# A nanobody against the loops of an FHA domain

The site on this FHA domain-containing protein from Chloroflexota poses a problem of mixed chemistry. Its loops and short strands set prolines, aliphatic side chains and a tyrosine among aspartates and arginines, so a binder has to cover greasy surface without stranding a charge.

The target sequence: MAHMEEISPMPLNHKPAHLVVLASGQSIPLDAPPMTVGRRDDTQIVPYPDINFNDRSVGRRHAIIDKQEGYTIEDLNTPNGTRLNSVLLTPKQKYPLHDGDILKFGAVQVRFEHEL

The starting nanobody: QVKLEESGGGLVQAGRSLRLSCAASEHLFSLRVMGWFRQAPGKERESVAVINIGNGKTSYADSVKGRFTISRDNAKKTLYLQMNSLKPEDTAVYYCAAREKGYFEFDSWGQGTQVTVSS

Computed backbone of the complex, before any changes:
């Protein structure tokens, strides 16, 4: 008697995380890491960030969000910095992100969401 | 360094269409972000359309939304720009570009192809 496998294995953690902008509720999928965060100039050849916040407190080249085993955030040494759960990040260091974390890019606040 | 080669430019009557192609020397996934840019005489180079290769998301300049479509064929290592309802103000040299090594800069560029739209 042959048994067929009726249930395909479901990959764990294959859904991308999101950033949810707290002021607007806008959801930004993190579906092509590494993804860059910044503020685009109106003339717009350089810089060209993947995630654009039109807010003067956000650096033109503000941060990188990457994924290896899990998601990480790295501030690129910006004047107003990046905060993770109210803690100012050391520039150029990578910090892990977990579901529910609050990031602040200058004055722009987002929640990191990663549903299992 | 990736080599990018544009084709499909030419002289076209207003209201007609052209399709530009950009052949890449490497698989597009290694390039992450690609785009079409243009420069008209006496003007600065401007973005026209950009695509994130990893997720397929696109963005367009306001002046071309609804008329131009960026797309790609990963198997052929080719980026496309479909240009419909062409206007004389679309006349420019069109460049294919990729963000190959930088995180914020398009650092690989084709030589450009001329598009001329007559009234």
């Amino acid at each position: 008697m042959a048994h067929m496998e009726e249930i395909s294995p479901m990959p764990l953690n294959h859904k991308p995380a999101h950033l949810v902008v707290l002021a607007s509720g806008q959801s930004i999928p993190l579906d092509a890491p590494p993804m860059t965060v910044g503020r685009r100039d109106d003339t717009q050849i350089v810089p060209y960030p993947d995630i654009n916040f039109n807010d003067r407190s956000v650096g033109r080249r503000h941060a990188i969000i990457d994924k290896q085993e899990g998601y990480t955030i790295e501030d690129l040494n910006t004047p107003n910095g990046t905060r993770l759960n109210s803690v100012l990040l050391t520039p150029k260091q990578k910090y892990p992100l977990h579901d529910g974390d609050i990031l602040k890019f200058g004055a722009v606040q987002v929640r990191f969401e990663h549903e299992l | 360094q990736v080599k990018l080669e544009e084709s499909g430019g030419g002289l076209v009557q207003a209201g007609r269409s052209l399709r530009l192609s950009c052949a890449a020397s490497e698989h597009l996934f290694s390039l992450r972000v690609m785009g079409w840019f243009r420069q008209a005489p006496g003007k600065e180079r401007e973005s026209v359309a950009v695509i994130n290769i990893g997720n397929g998301k696109t963005s367009y300049a306001d002046s071309v939304k609804g008329r131009f479509t960026i797309s790609r064929d990963n198997a052929k290592k080719t980026l496309y720009l479909q240009m419909n309802s062409l206007k004389p103000e679309d006349t420019a040299v069109y460049y294919c570009a990729a963000r190959e090594k930088g995180y914020f800069e398009f650092d690989s560029w084709g030589q450009g192809t001329q598009v001329t739209v007559s009234s």

Residues are numbered sequentially along each chain, with no antibody scheme. All structures and binding changes here come from computer prediction, not from experiment.

At the start, the nanobody's CDR3 lies across the middle of the site, CDR2 reaches the target's Asp31, Ala32 and Tyr48, and framework residues Phe37 and Trp109 rest on the target's Ile45. Each mutant is built from and compared with the working design, the best so far.

## CDR3 and the loop around the target's Tyr48

Asn55His + Arg99Ser is expected to hurt binding. The nanobody's Asn55 hydrogen-bonds to the target's Asp31, while Arg99 pairs with the target's Asp50 and bonds to the Tyr48 backbone. Serine has neither arginine's reach nor its charge, but the mutant's pose is uncertain, and either substitution could be responsible.

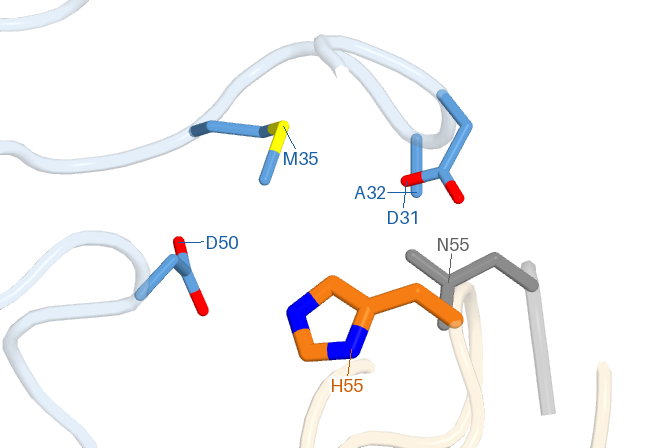
Asn55His near target Asp31 and Ala32, with the old side chain gray, the new one orange and target residues blue. Only one of the repeated predictions is pictured each time, with dashes for its possible hydrogen bonds; the text follows the consensus of the predictions, so the two can differ.

Phe104Leu is predicted to destabilize the complex severely. The phenylalanine nestles among the target's Thr36, Pro47, Pro49, Arg61 and Leu76, and its backbone bonds to that of Tyr48. With leucine, no reliable binding mode emerges, suggesting that this hollow needs a broad, flat ring as well as hydrophobicity.

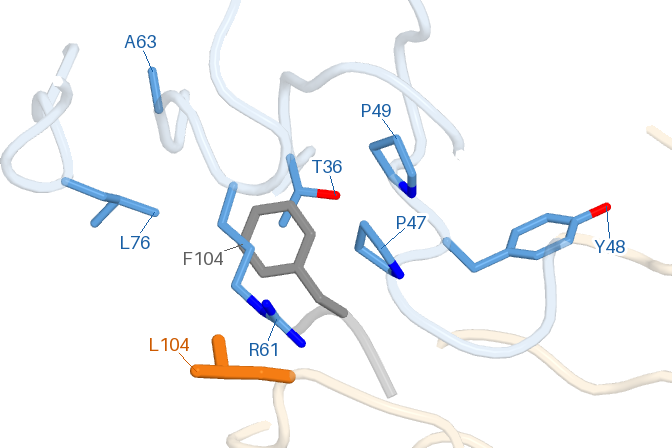
Phe104Leu laid onto the earlier pose, among target Thr36, Pro47, Arg61 and Leu76.

Val50Ile + Phe104Val + Phe106His is expected to hurt badly. The nanobody's Val50 and Phe106 both lean on the target's Tyr48, so that contact is altered just as the hollow loses its ring. The resulting pose cannot be trusted.

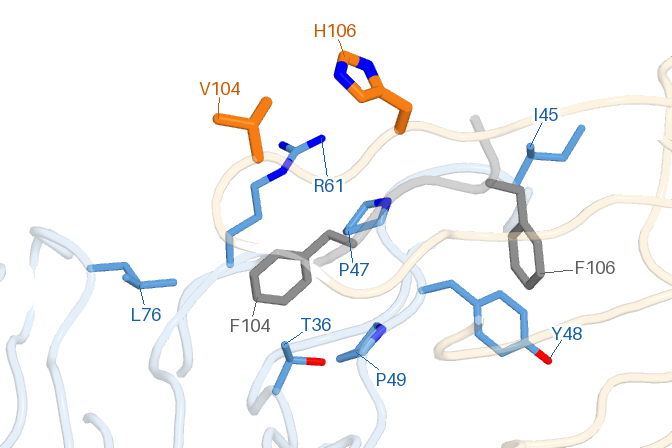
Phe104Val and Phe106His laid onto the earlier pose, near target Pro47, Tyr48 and Arg61.

Tyr103Pro, in CDR3, is predicted to destabilize the complex. Tyrosine covers the target's Pro34, Thr36 and Ile64, whereas the proline mutant has no settled position. Proline removes the ring and the backbone NH and restricts the loop next to Phe104, any of which might matter.

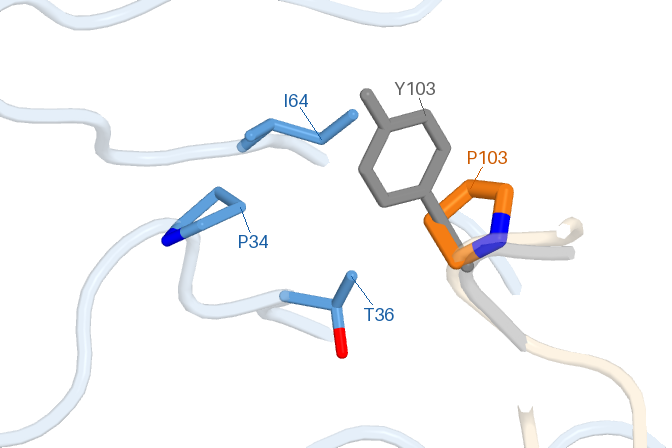
Tyr103Pro beside target Pro34, Thr36 and Ile64.

## CDR2 and the CDR3 contacts

Gly54Val is expected to help. Glycine only grazes the target's Ala32, while valine sits against it, plausibly giving that methyl group a small nonpolar partner. Over in CDR3, Tyr103 gains a backbone hydrogen bond to the target's Thr36. This mutant becomes the working design.

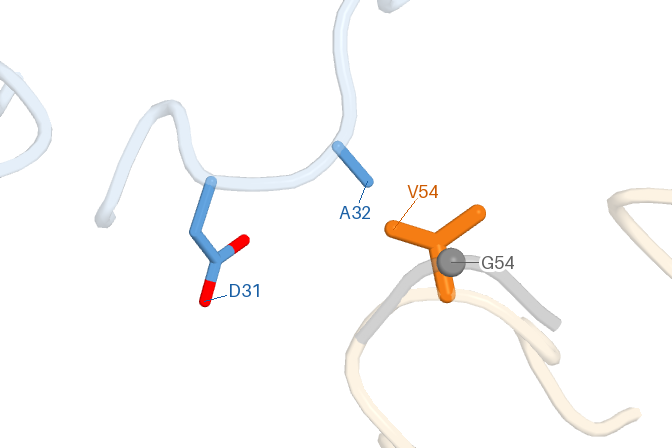
Gly54Val beside target Asp31 and Ala32.

With Val50Ile + Lys57Val + Phe104Leu, a large destabilization is predicted, and the pose becomes unreliable. The nanobody's Lys57 has no lasting target contact to lose here. Leucine at 104, already tested alone, could account for the result.

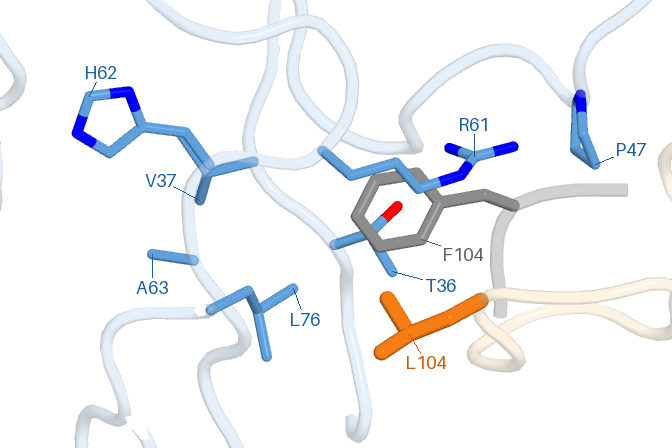
Phe104Leu among target Thr36, Pro47, Arg61 and Leu76.

Arg99Met + Phe104Asp is expected to hurt greatly. Methionine cannot form a salt bridge with the target's Asp50, and aspartate brings a charge to a largely nonpolar hollow. The target's Arg61 is nearby, yet no convincing arrangement results.

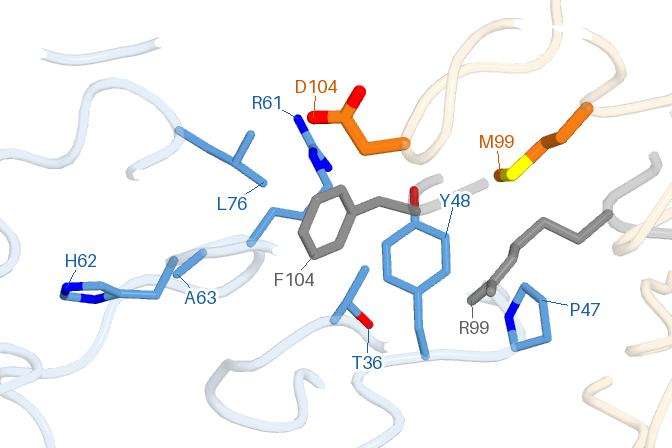
Phe104Asp and Arg99Met near target Tyr48, Arg61 and Leu76.

Asn55Met + Tyr103Val + Phe104Asp is predicted to destabilize the complex sharply, leaving its geometry in doubt. It removes the amide that bonds to the target's Asp31 along with two adjacent CDR3 rings, so the blame cannot be divided.

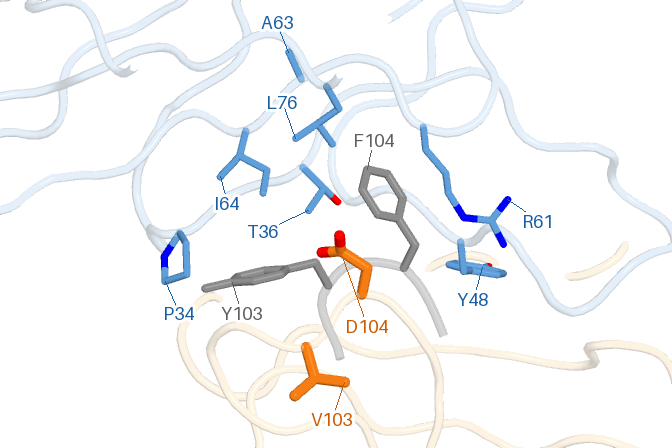
Phe104Asp and Tyr103Val laid onto the earlier pose, near target Pro34, Thr36 and Leu76.

## CDR1 and the target's Asp50

Phe29Ser + Arg32Gln + Gly56Ser is predicted to stabilize the complex. The nanobody's Arg32 only brushes the target's Pro34, but glutamine hydrogen-bonds to the target's Asp50 and Ala32 backbone. Positions 29 and 56 make no steady contact before or after, so glutamine is the likeliest contributor, though it is not isolated.

Nearby contacts shift too. The nanobody's Lys101 settles on the target's Pro34, Tyr103 stops packing against Pro34 and Thr36, and Ser59 loses its hydrogen bond to the target's Tyr48. All three substitutions carry forward.

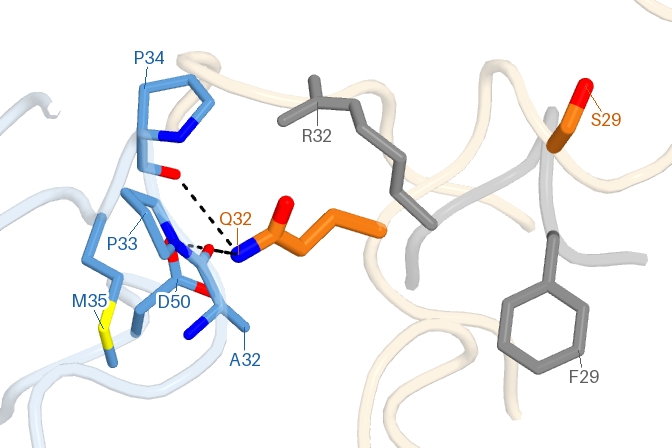
Arg32Gln and Phe29Ser, with target Ala32, Pro34 and Asp50.

Gln32Lys is expected to hurt. Lysine keeps the bond to the target's Ala32 backbone, adds packing and forms a salt bridge with Asp50, so the contacts do not explain the loss. One possibility is that a neutral amide fits better where the nanobody's Arg99 already balances that charge.

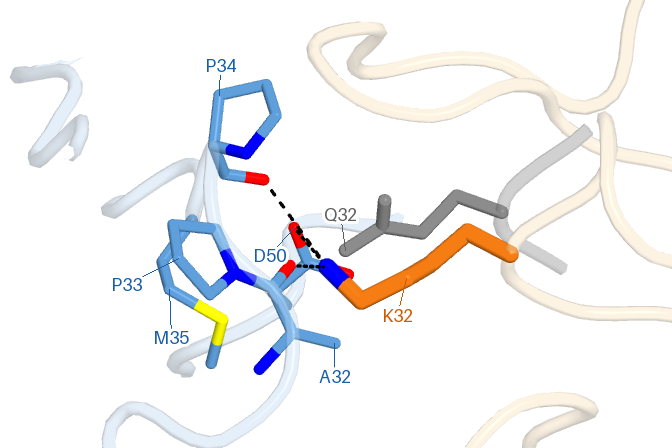
Gln32Lys beside target Ala32 and Asp50.

## The charged pairs and the CDR3 tip

For Val54Met + Arg99Gln + Glu105Tyr, the prediction is a strongly destabilized complex with no clear pose. The nanobody's Arg99 and Glu105 pair with the target's Asp50 and Arg61, respectively. Neutral replacements forfeit both bridges, while methionine lengthens the side chain facing the target's Ala32.

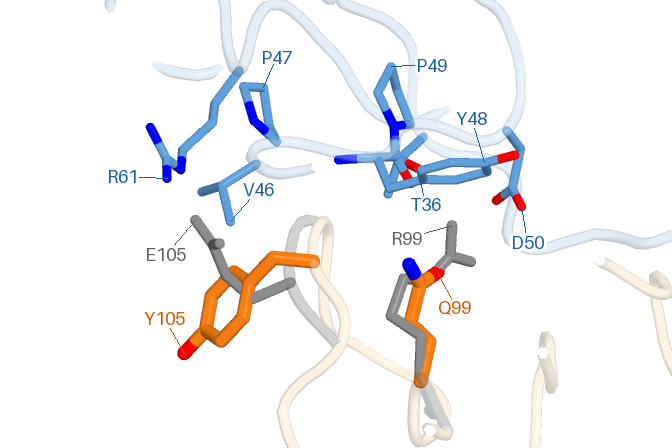
Arg99Gln and Glu105Tyr laid onto the earlier pose, near target Asp50 and Arg61.

Arg99Lys + Gly102Trp is expected to hurt considerably, and the mutant cannot be placed reliably. Lysine keeps the charge but lacks arginine's forked hydrogen-bonding group. Gly102 skims the target's Pro34, Thr36 and Ile64, where tryptophan may find no room.

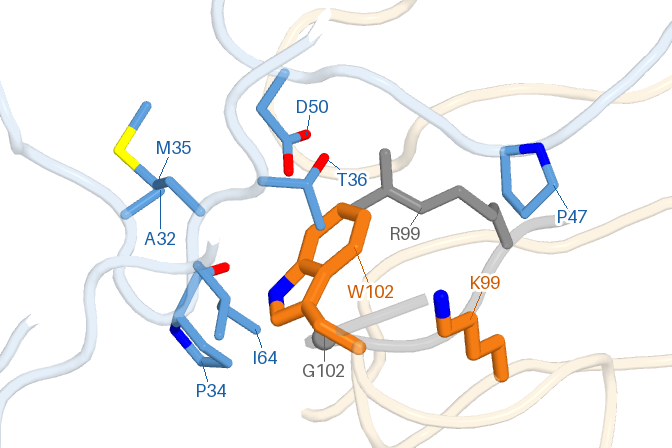
Gly102Trp and Arg99Lys near target Pro34, Thr36, Asp50 and Ile64.

Phe104Asp + Phe106Leu is predicted to destabilize the complex heavily. One ring leaves the hollow, where it now also touches the target's Val37, and the other leaves the target's Tyr48. With the pose unresolved, this says little about leucine at 106 alone.

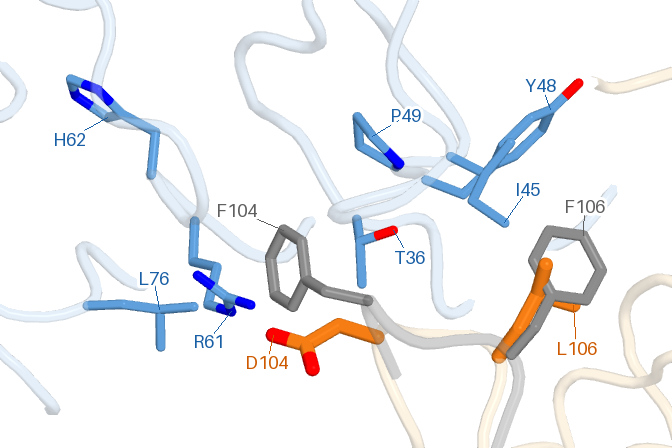
Phe104Asp and Phe106Leu laid onto the earlier pose, near target Tyr48 and Arg61.

Asn55Phe + Lys57Pro + Arg99Ile is expected to do great harm to binding, and yields no dependable pose. The two CDR2 residues make only glancing contact at this stage. Losing Arg99's bonds to the target's Asp50 and Tyr48 is a plausible cause, although proline could also distort CDR2.

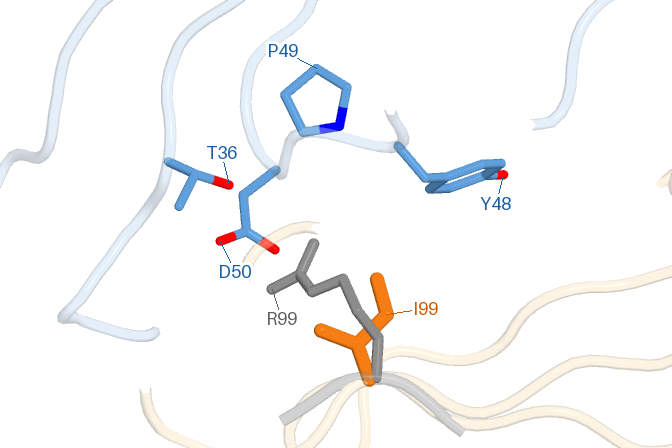
Arg99Ile laid onto the earlier pose, near target Tyr48 and Asp50.

Val50Ile + Phe104Ser brings a steep predicted loss of stability and an ill-defined complex. Isoleucine adds just one carbon beside the target's Tyr48, while the small, polar serine probably leaves the hollow mostly empty.

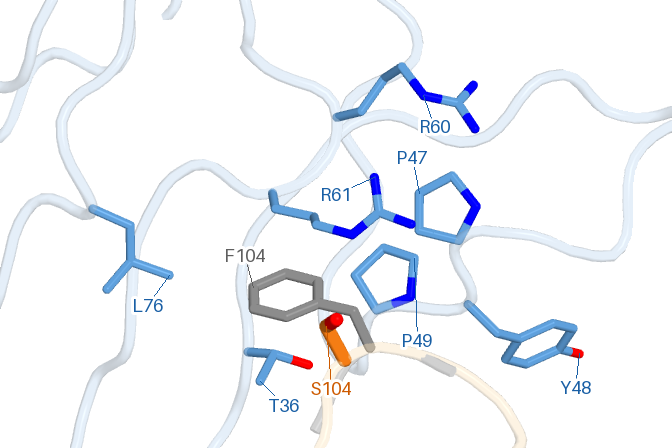
Phe104Ser laid onto the earlier pose, among target Pro47, Pro49, Arg61 and Leu76.

Lys101Gly + Tyr103Pro is expected to hurt substantially, with the binding mode again uncertain. Glycine gives up the side chain resting on the target's Pro34. Tyr103 now engages the target's Thr36 through a backbone hydrogen bond, which proline may disrupt by reshaping the loop.

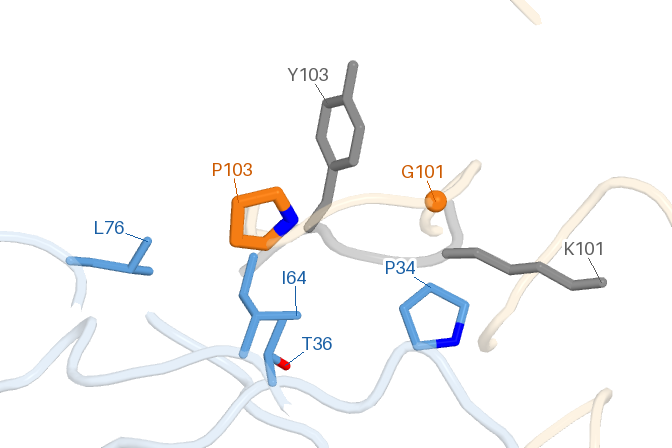
Tyr103Pro and Lys101Gly laid onto the earlier pose, near target Pro34 and Thr36.

## CDR2 beside the target's Tyr48 and Ala32

Asn52Trp + Asp107Gly is predicted to stabilize the complex greatly. The nanobody's Asn52 makes no regular contact, but tryptophan lies against the target's Tyr48 and hydrogen-bonds to Asp50. Indole suits this spot, offering both an aromatic face and an NH donor. Position 107 has no steady contact either way, so tryptophan probably drives the gain, though glycine may contribute. Both join the working design.

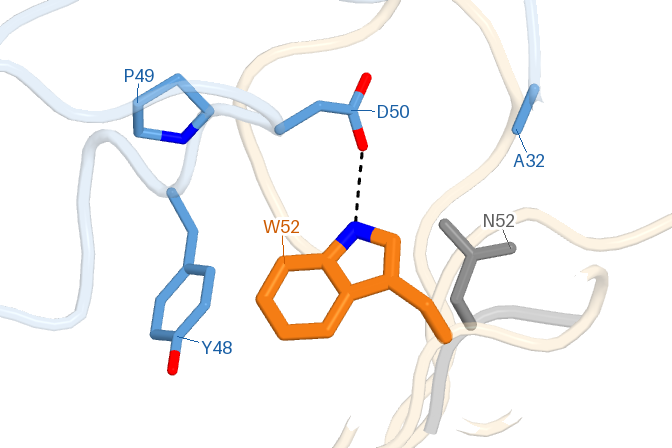
Asn52Trp beside target Tyr48 and Asp50.

Val54Tyr + Gly102Glu + Phe106Leu is expected to hurt severely, and no credible pose remains. Tyrosine may be too bulky beside the target's Ala32, glutamate puts a charge near Pro34 and Ile64, and leucine takes a ring away from Tyr48. Their effects cannot be separated.

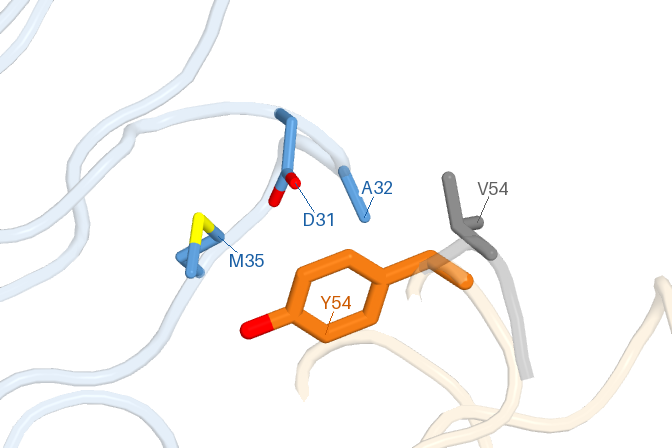
Val54Tyr near target Asp31, Ala32 and Met35.

## What this surface wants

The best design carries Phe29Ser + Arg32Gln + Asn52Trp + Gly54Val + Gly56Ser + Asp107Gly. It is predicted to bind far better than the starting nanobody, with a confidently modelled interface.

Its sequence: QVKLEESGGGLVQAGRSLRLSCAASEHLSSLQVMGWFRQAPGKERESVAVIWIVNSKTSYADSVKGRFTISRDNAKKTLYLQMNSLKPEDTAVYYCAAREKGYFEFGSWGQGTQVTVSS

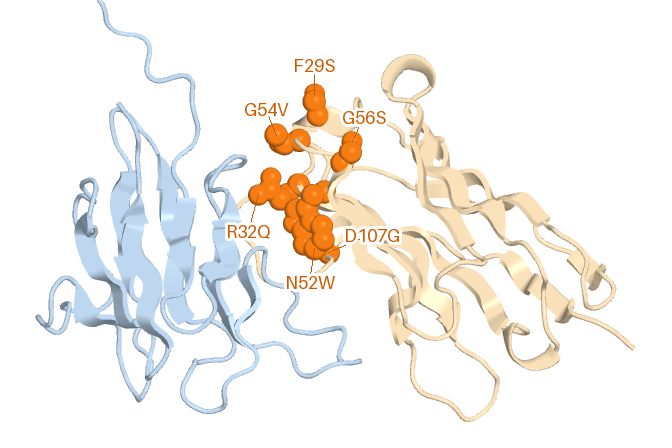
The final complex, with the target pale blue, the nanobody pale orange and side chains that differ from the start as orange spheres.

The predictions favor phenylalanine at nanobody position 104, filling the hollow and bonding backbone to backbone with the target's Tyr48. They favor surrounding that tyrosine with the nanobody's Val50, Trp52 and Phe106, and giving the target's Ala32 a compact nonpolar partner in Val54. The framework continues to cover the target's Ile45.

On the polar side, the favored design meets the target's Asp50 with one charge, Arg99, and neutral donors from Gln32 and Trp52. Its Glu105 pairs with the target's Arg61, and Asn55 bonds to Asp31.

The clearest things to avoid are leucine at nanobody position 104, proline at 103 and lysine at 32, each predicted to hurt on its own. Other replacements at 104, removing Arg99 or Phe106, and enlarging Gly102 or Val54 also look unfavorable, though that evidence comes only from combined substitutions.